# Designing a minibinder against a Bacillaceae thioredoxin family protein

A glutamate stands out at this site, a negative charge on a target helix beside a hydrophobic stretch of alanine and leucine. The target is a thioredoxin family protein from Bacillaceae, and the starting design is an 89-residue helical minibinder. All structures and binding effects described here are computed, and none has been measured.

Target sequence: MEEVSEKQLHAVLQRDQAVMIYFYTPWCGTCKIAEKMILAAEELSAAPSAYKGNVNLMPEIVQQLKIQSVPCVKIFKEGDCKETIYAFGSIESFINNLKPYIK

Starting binder: SPKIKIEKELLKGLTDEQVERLKRVFKVVAEQAEGMYKEIFEKLANASNEEARKLMKKAFKILRNNMGDPKGRAHYRLFILMLKLKKAQ

The glutamate is target E43. Binder helix 2 runs past it and over target K36, A40, L44 and I91, while binder helix 5 meets target L44, I91, E92 and I95. Each mutant is made from the best design so far, called the template, and compared with it. Mutations always refer to the binder.

## Helix 5 and the rim of the site

R77L/L81N is predicted to be deleterious. In the template, both positions lie on helix 5, with R77 grazing target E92 and L81 resting against it. The mutant cannot be placed reliably on the target. Losing a positive charge near the glutamate could matter, as could making a leucine polar, but the effects cannot be separated.

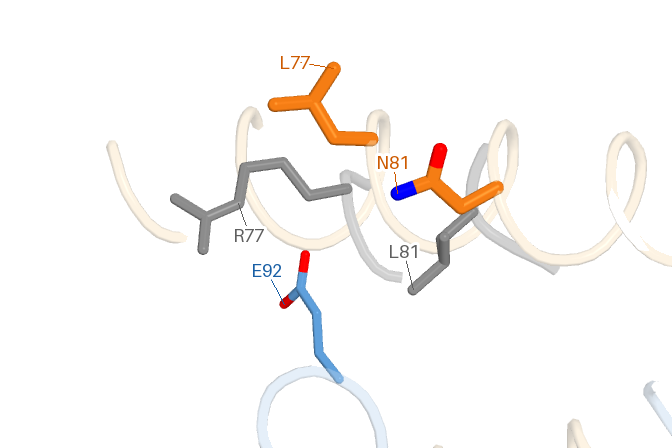
R77L/L81N near target E92, with old side chains in gray, new ones in orange and target residues in blue. Dashes in these pictures mark polar contacts in a single prediction; the text goes by what most predictions agree on, which may be fewer bonds.

R21H/L85I is also predicted to be deleterious. Binder R21, on helix 2, only brushes target E42, E43 and S45, whereas L85, on helix 5, sits against target L44 and I95. Again no dependable pose emerges. Isoleucine branches close to the backbone and may fit this helical position less well, though the histidine could also be responsible.

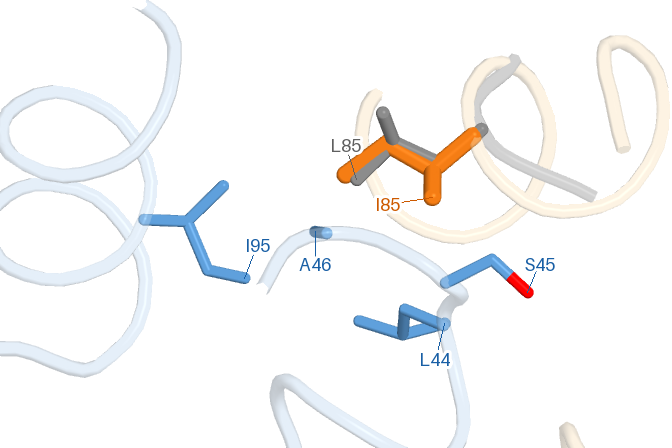
L85I, laid onto the template's pose, with target L44, S45, A46 and I95.

## The patch around target I91 and the helices beyond it

Q32M is predicted to be strongly beneficial. The glutamine on helix 2 contacts only target I91, and methionine keeps that contact while reaching target I33 and M37. A flexible, nonpolar side chain probably covers this hydrophobic patch better than an amide, which needs hydrogen-bonding partners. This mutant becomes the template.

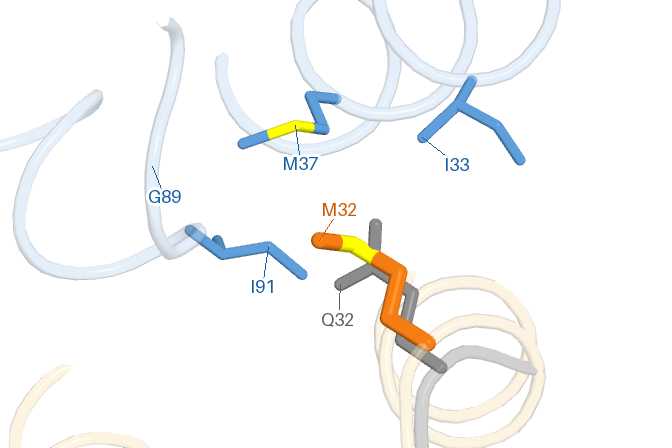
Q32M with target I33, M37, G89 and I91.

For M32Q/L81K, the predicted effect is strongly deleterious. It removes the methionine from target I33, M37 and I91 and puts a charge at position 81 on helix 5, leaving no trustworthy pose. Undoing Q32M presumably explains much of the loss. However, the starting design had a defined pose with glutamine, so the lysine probably does harm too.

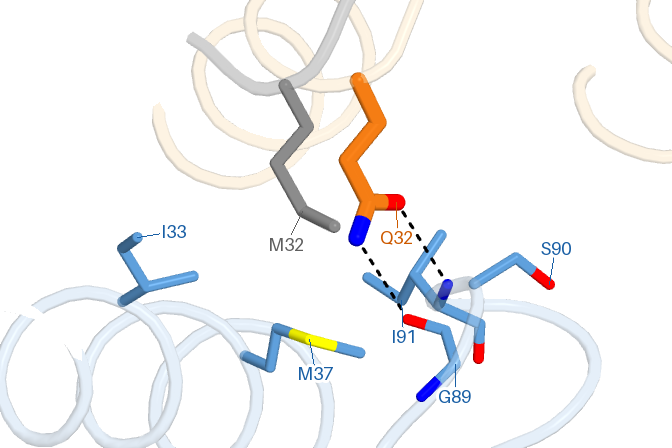
M32Q with target I33, M37, G89, S90 and I91.

E42T/E50D is predicted to be neutral, and the template stays. These binder positions, on helices 3 and 4, make no lasting contact with the target before or after mutation.

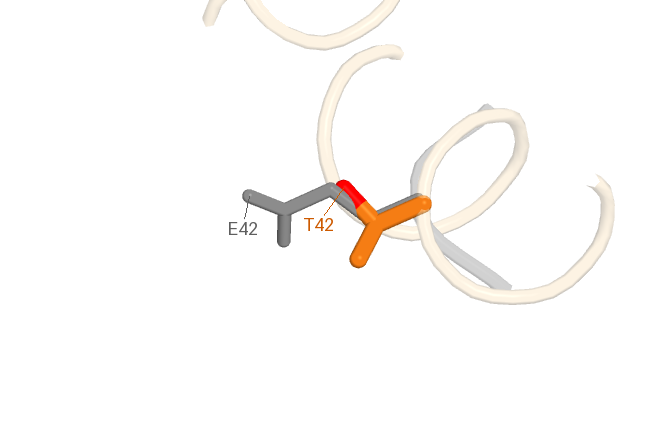
Binder E42T, with no target residue close enough to be drawn.

## Helix 2 along target A40 and E43, and positions off the interface

The prediction for V25I/A74G is strongly deleterious. Binder V25, on helix 2, nestles against target A40, E43 and L44, while A74, on helix 5, has no steady partner on the target. The mutant's pose is uncertain. An extra carbon may crowd position 25, or glycine may destabilize helix 5.

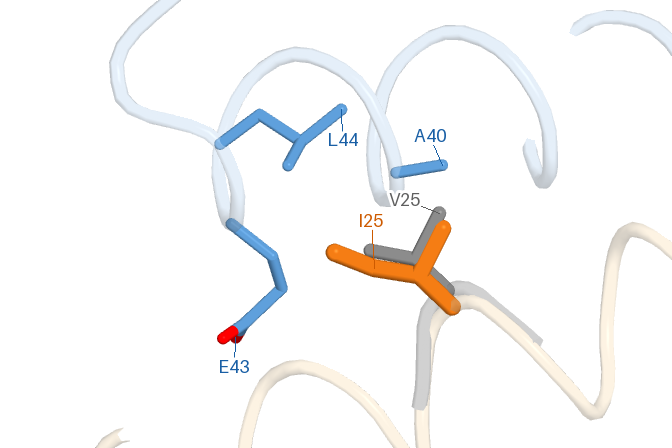
V25I with target A40, E43 and L44.

On its own, R21H is predicted to be neutral and is not kept. The arginine's glancing contacts with target E43 and S45 give way to a hydrogen bond from histidine to E43. This casts suspicion on L85I in the earlier R21H/L85I mutant, although the template has since changed.

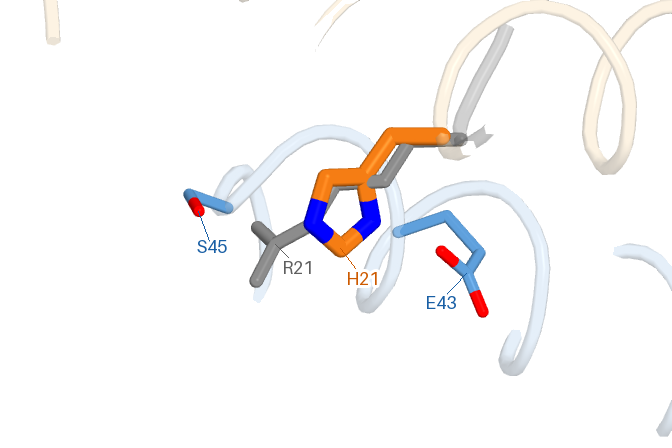
R21H with target E43 and S45.

E34S/F79L is predicted to be beneficial, and both mutations enter the template. Neither binder position 34, in a loop, nor position 79, on helix 5, touches the target consistently in either form. The contacts do not explain the gain, which may come through the binder's own fold.

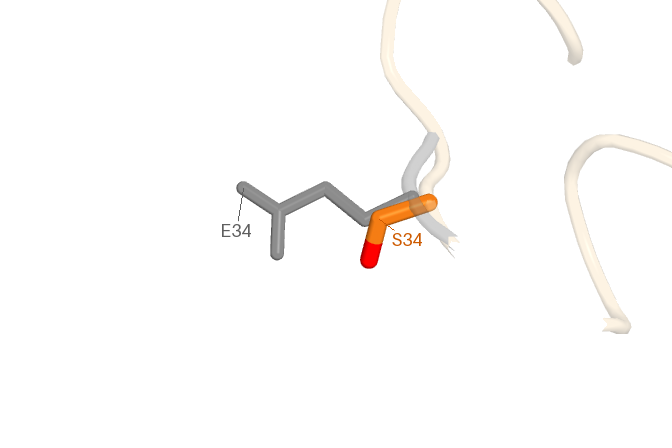
E34S, with no target residue close enough to be drawn.

R24Y/E31W, which makes two charged helix 2 residues aromatic, is predicted to be deleterious. Binder R24 gives up its salt bridge with target E43, and the tyrosine lies against target L39, A40 and E43. Binder E31 loses its salt bridge with target K36, and the tryptophan contacts target I33 and K36. Binder V25 also loses touch with E43. The added packing apparently does not repay these losses, though neither mutation can be singled out.

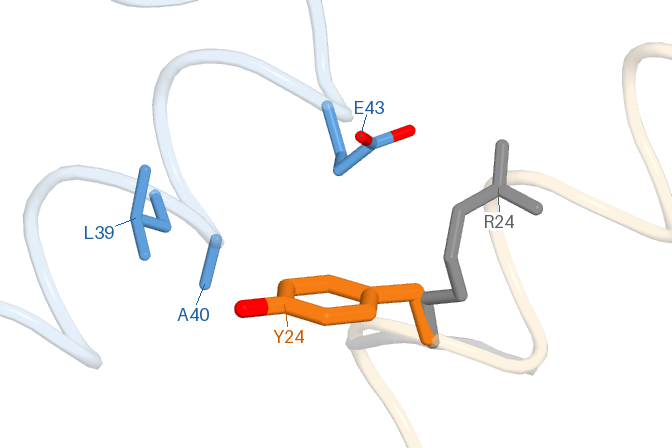
R24Y with target L39, A40 and E43.

## Either side of target E43 and L44

L85M is predicted to be neutral, leaving the template unchanged. On helix 5, leucine touches target L44, A46 and I95, while methionine retains only A46. That particular packing therefore seems dispensable.

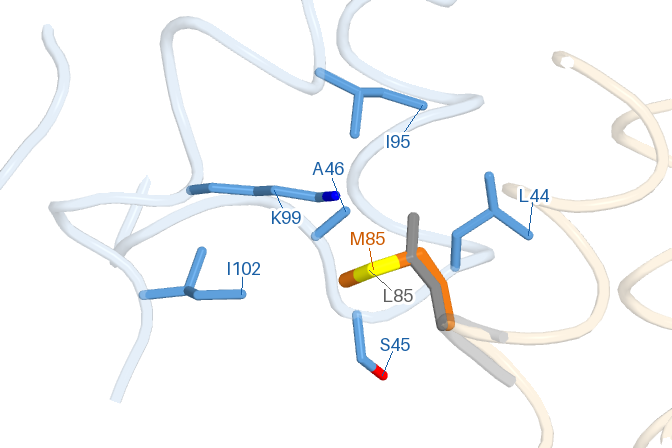
L85M with target L44, S45, A46, I95, K99 and I102.

V25A is likewise predicted to be neutral and is not carried forward. Alanine still meets target A40 and L44 but no longer reaches E43, and binder K86 gains a hydrogen bond to target S45. A smaller side chain evidently suffices at this helix 2 position.

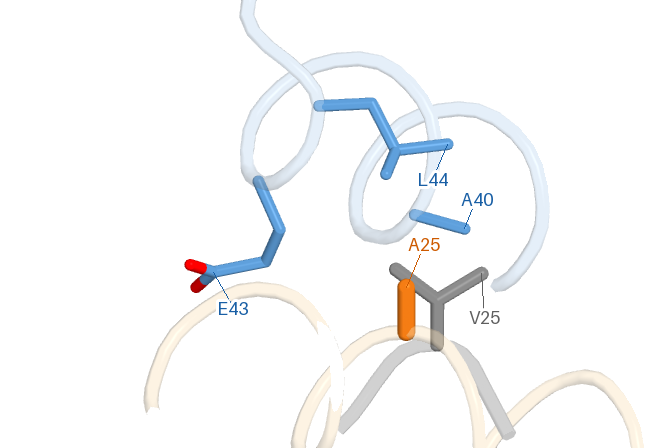
V25A with target A40, E43 and L44.

For R24N, the predicted effect is neutral, so arginine stays. Asparagine remains against target E43 without forming a salt bridge. That charge pair appears to contribute little, perhaps because water competes for it. The result hints that the cost of R24Y/E31W lies with the tryptophan or with tyrosine's own fit.

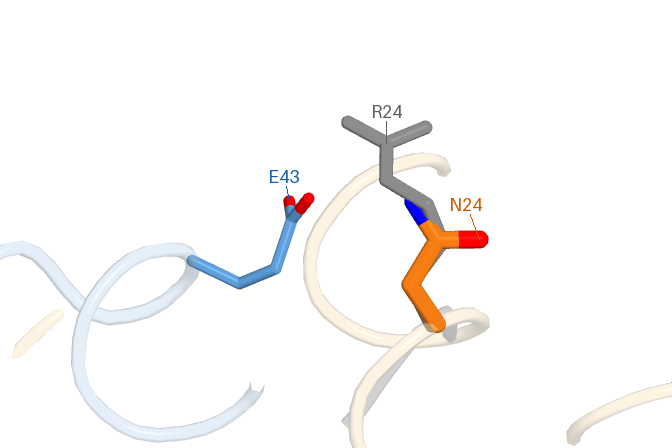
R24N with target E43.

R24F/M36I is predicted to be beneficial and becomes the template. Phenylalanine trades the salt bridge with target E43 for packing against target L39 and A40, a nonpolar surface suited to its ring. Binder position 36, on helix 3, has no steady target contact in either form.

The surrounding contacts shift as well. Binder R21 settles against target E43, K86 forms a salt bridge with it, and V28 reaches target M37. Meanwhile, binder L81 leaves target E92, and L85 leaves target A46 and I95. The ring is a plausible source of the gain, but M36I may share in it.

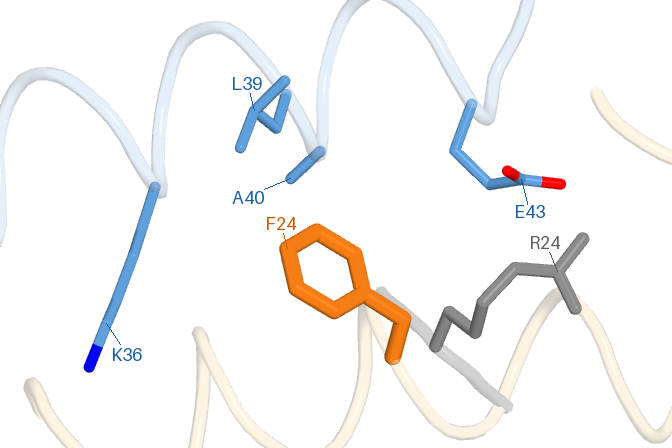
R24F with target K36, L39, A40 and E43.

L85M/Q89M is predicted to be deleterious. Binder Q89, in the terminal loop, hydrogen-bonds to target S45 and the backbone of E43, whereas methionine only rests on S45. Position 85 moves from target L44 to A46. Elsewhere, binder R21 loses its salt bridge with target E43, V25 loses E43 and V28 loses M37, although F24 gains E43 and L81 regains E92. Since L85M alone is predicted to be neutral on an earlier template, losing the glutamine's hydrogen bonds is the likelier cause.

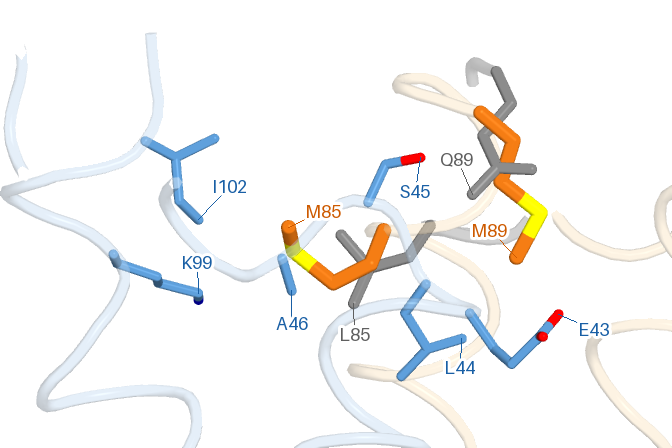
L85M/Q89M with target E43, L44, S45, A46, K99 and I102.

L85R is predicted to be neutral and is not adopted. Arginine keeps the contact with target L44, adds A46, and hydrogen-bonds to the backbone of L44 and S45. Its long stem can probably stand in for leucine while its charged tip finds polar partners.

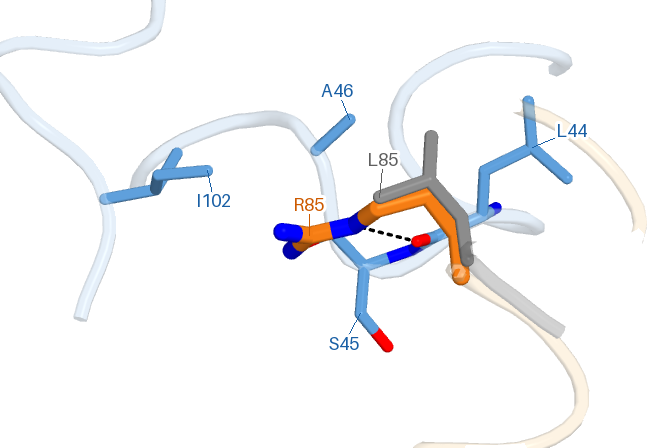
L85R with target L44, S45, A46 and I102.

F24L is predicted to be deleterious, so phenylalanine remains. Leucine contacts target E43 instead of L39 and A40. Binder V28 loses target M37, M32 loses target I33, and Q89 loses its hydrogen bond to the E43 backbone, while L85 regains target I95. This single mutation shows that phenylalanine matters in this template, and suggests that its ring helps seat helix 2 in a way that hydrophobicity alone does not.

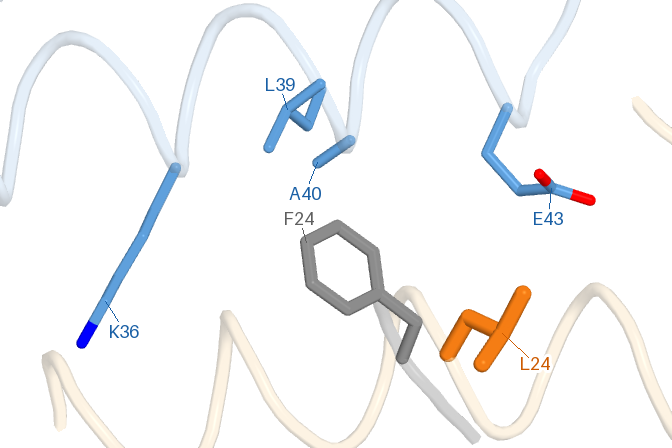
F24L with target K36, L39, A40 and E43.

## The interface as a whole

The best design carries R24F/Q32M/E34S/M36I/F79L. It is predicted to bind far better than the starting design, and its modelled interface is confident.

Final binder: SPKIKIEKELLKGLTDEQVERLKFVFKVVAEMASGIYKEIFEKLANASNEEARKLMKKAFKILRNNMGDPKGRAHYRLLILMLKLKKAQ

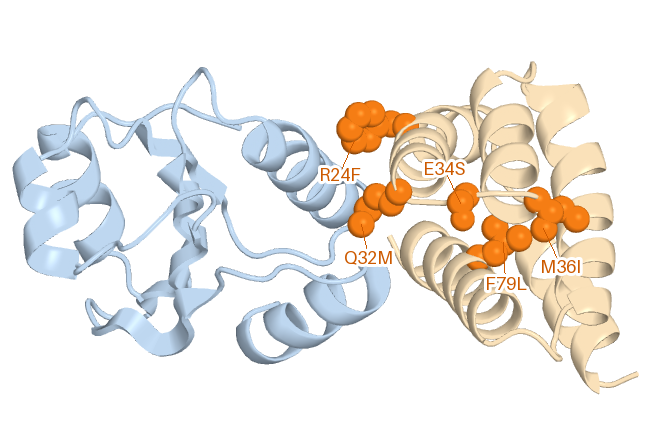
The final complex, with the target in pale blue, the binder in pale orange and side chains that differ from the start as orange spheres.

The predictions favor nonpolar coverage of the target by binder helix 2. The clearest preference is for methionine at position 32, over target I33, M37 and I91. Phenylalanine at 24 suits target L39 and A40, and a small valine or alanine at 25 suits A40 and L44. Binder V28, V29, L78 and M82 complete the hydrophobic face, though they are never mutated here.

At the rim, the favored design has polar partners: binder E31 for target K36, R77 for target E92, R21 and K86 for target E43, and Q89 for target S45 and the E43 backbone. On the templates tested, position 21 tolerates histidine and position 85 tolerates methionine or arginine.

The predictions argue against glutamine at 32 and leucine at 24. With less certainty, because they appear only in double mutants, they also disfavor isoleucine at 25 or 85, tyrosine at 24, tryptophan at 31, glycine at 74, leucine at 77, polar residues at 81 and methionine at 89.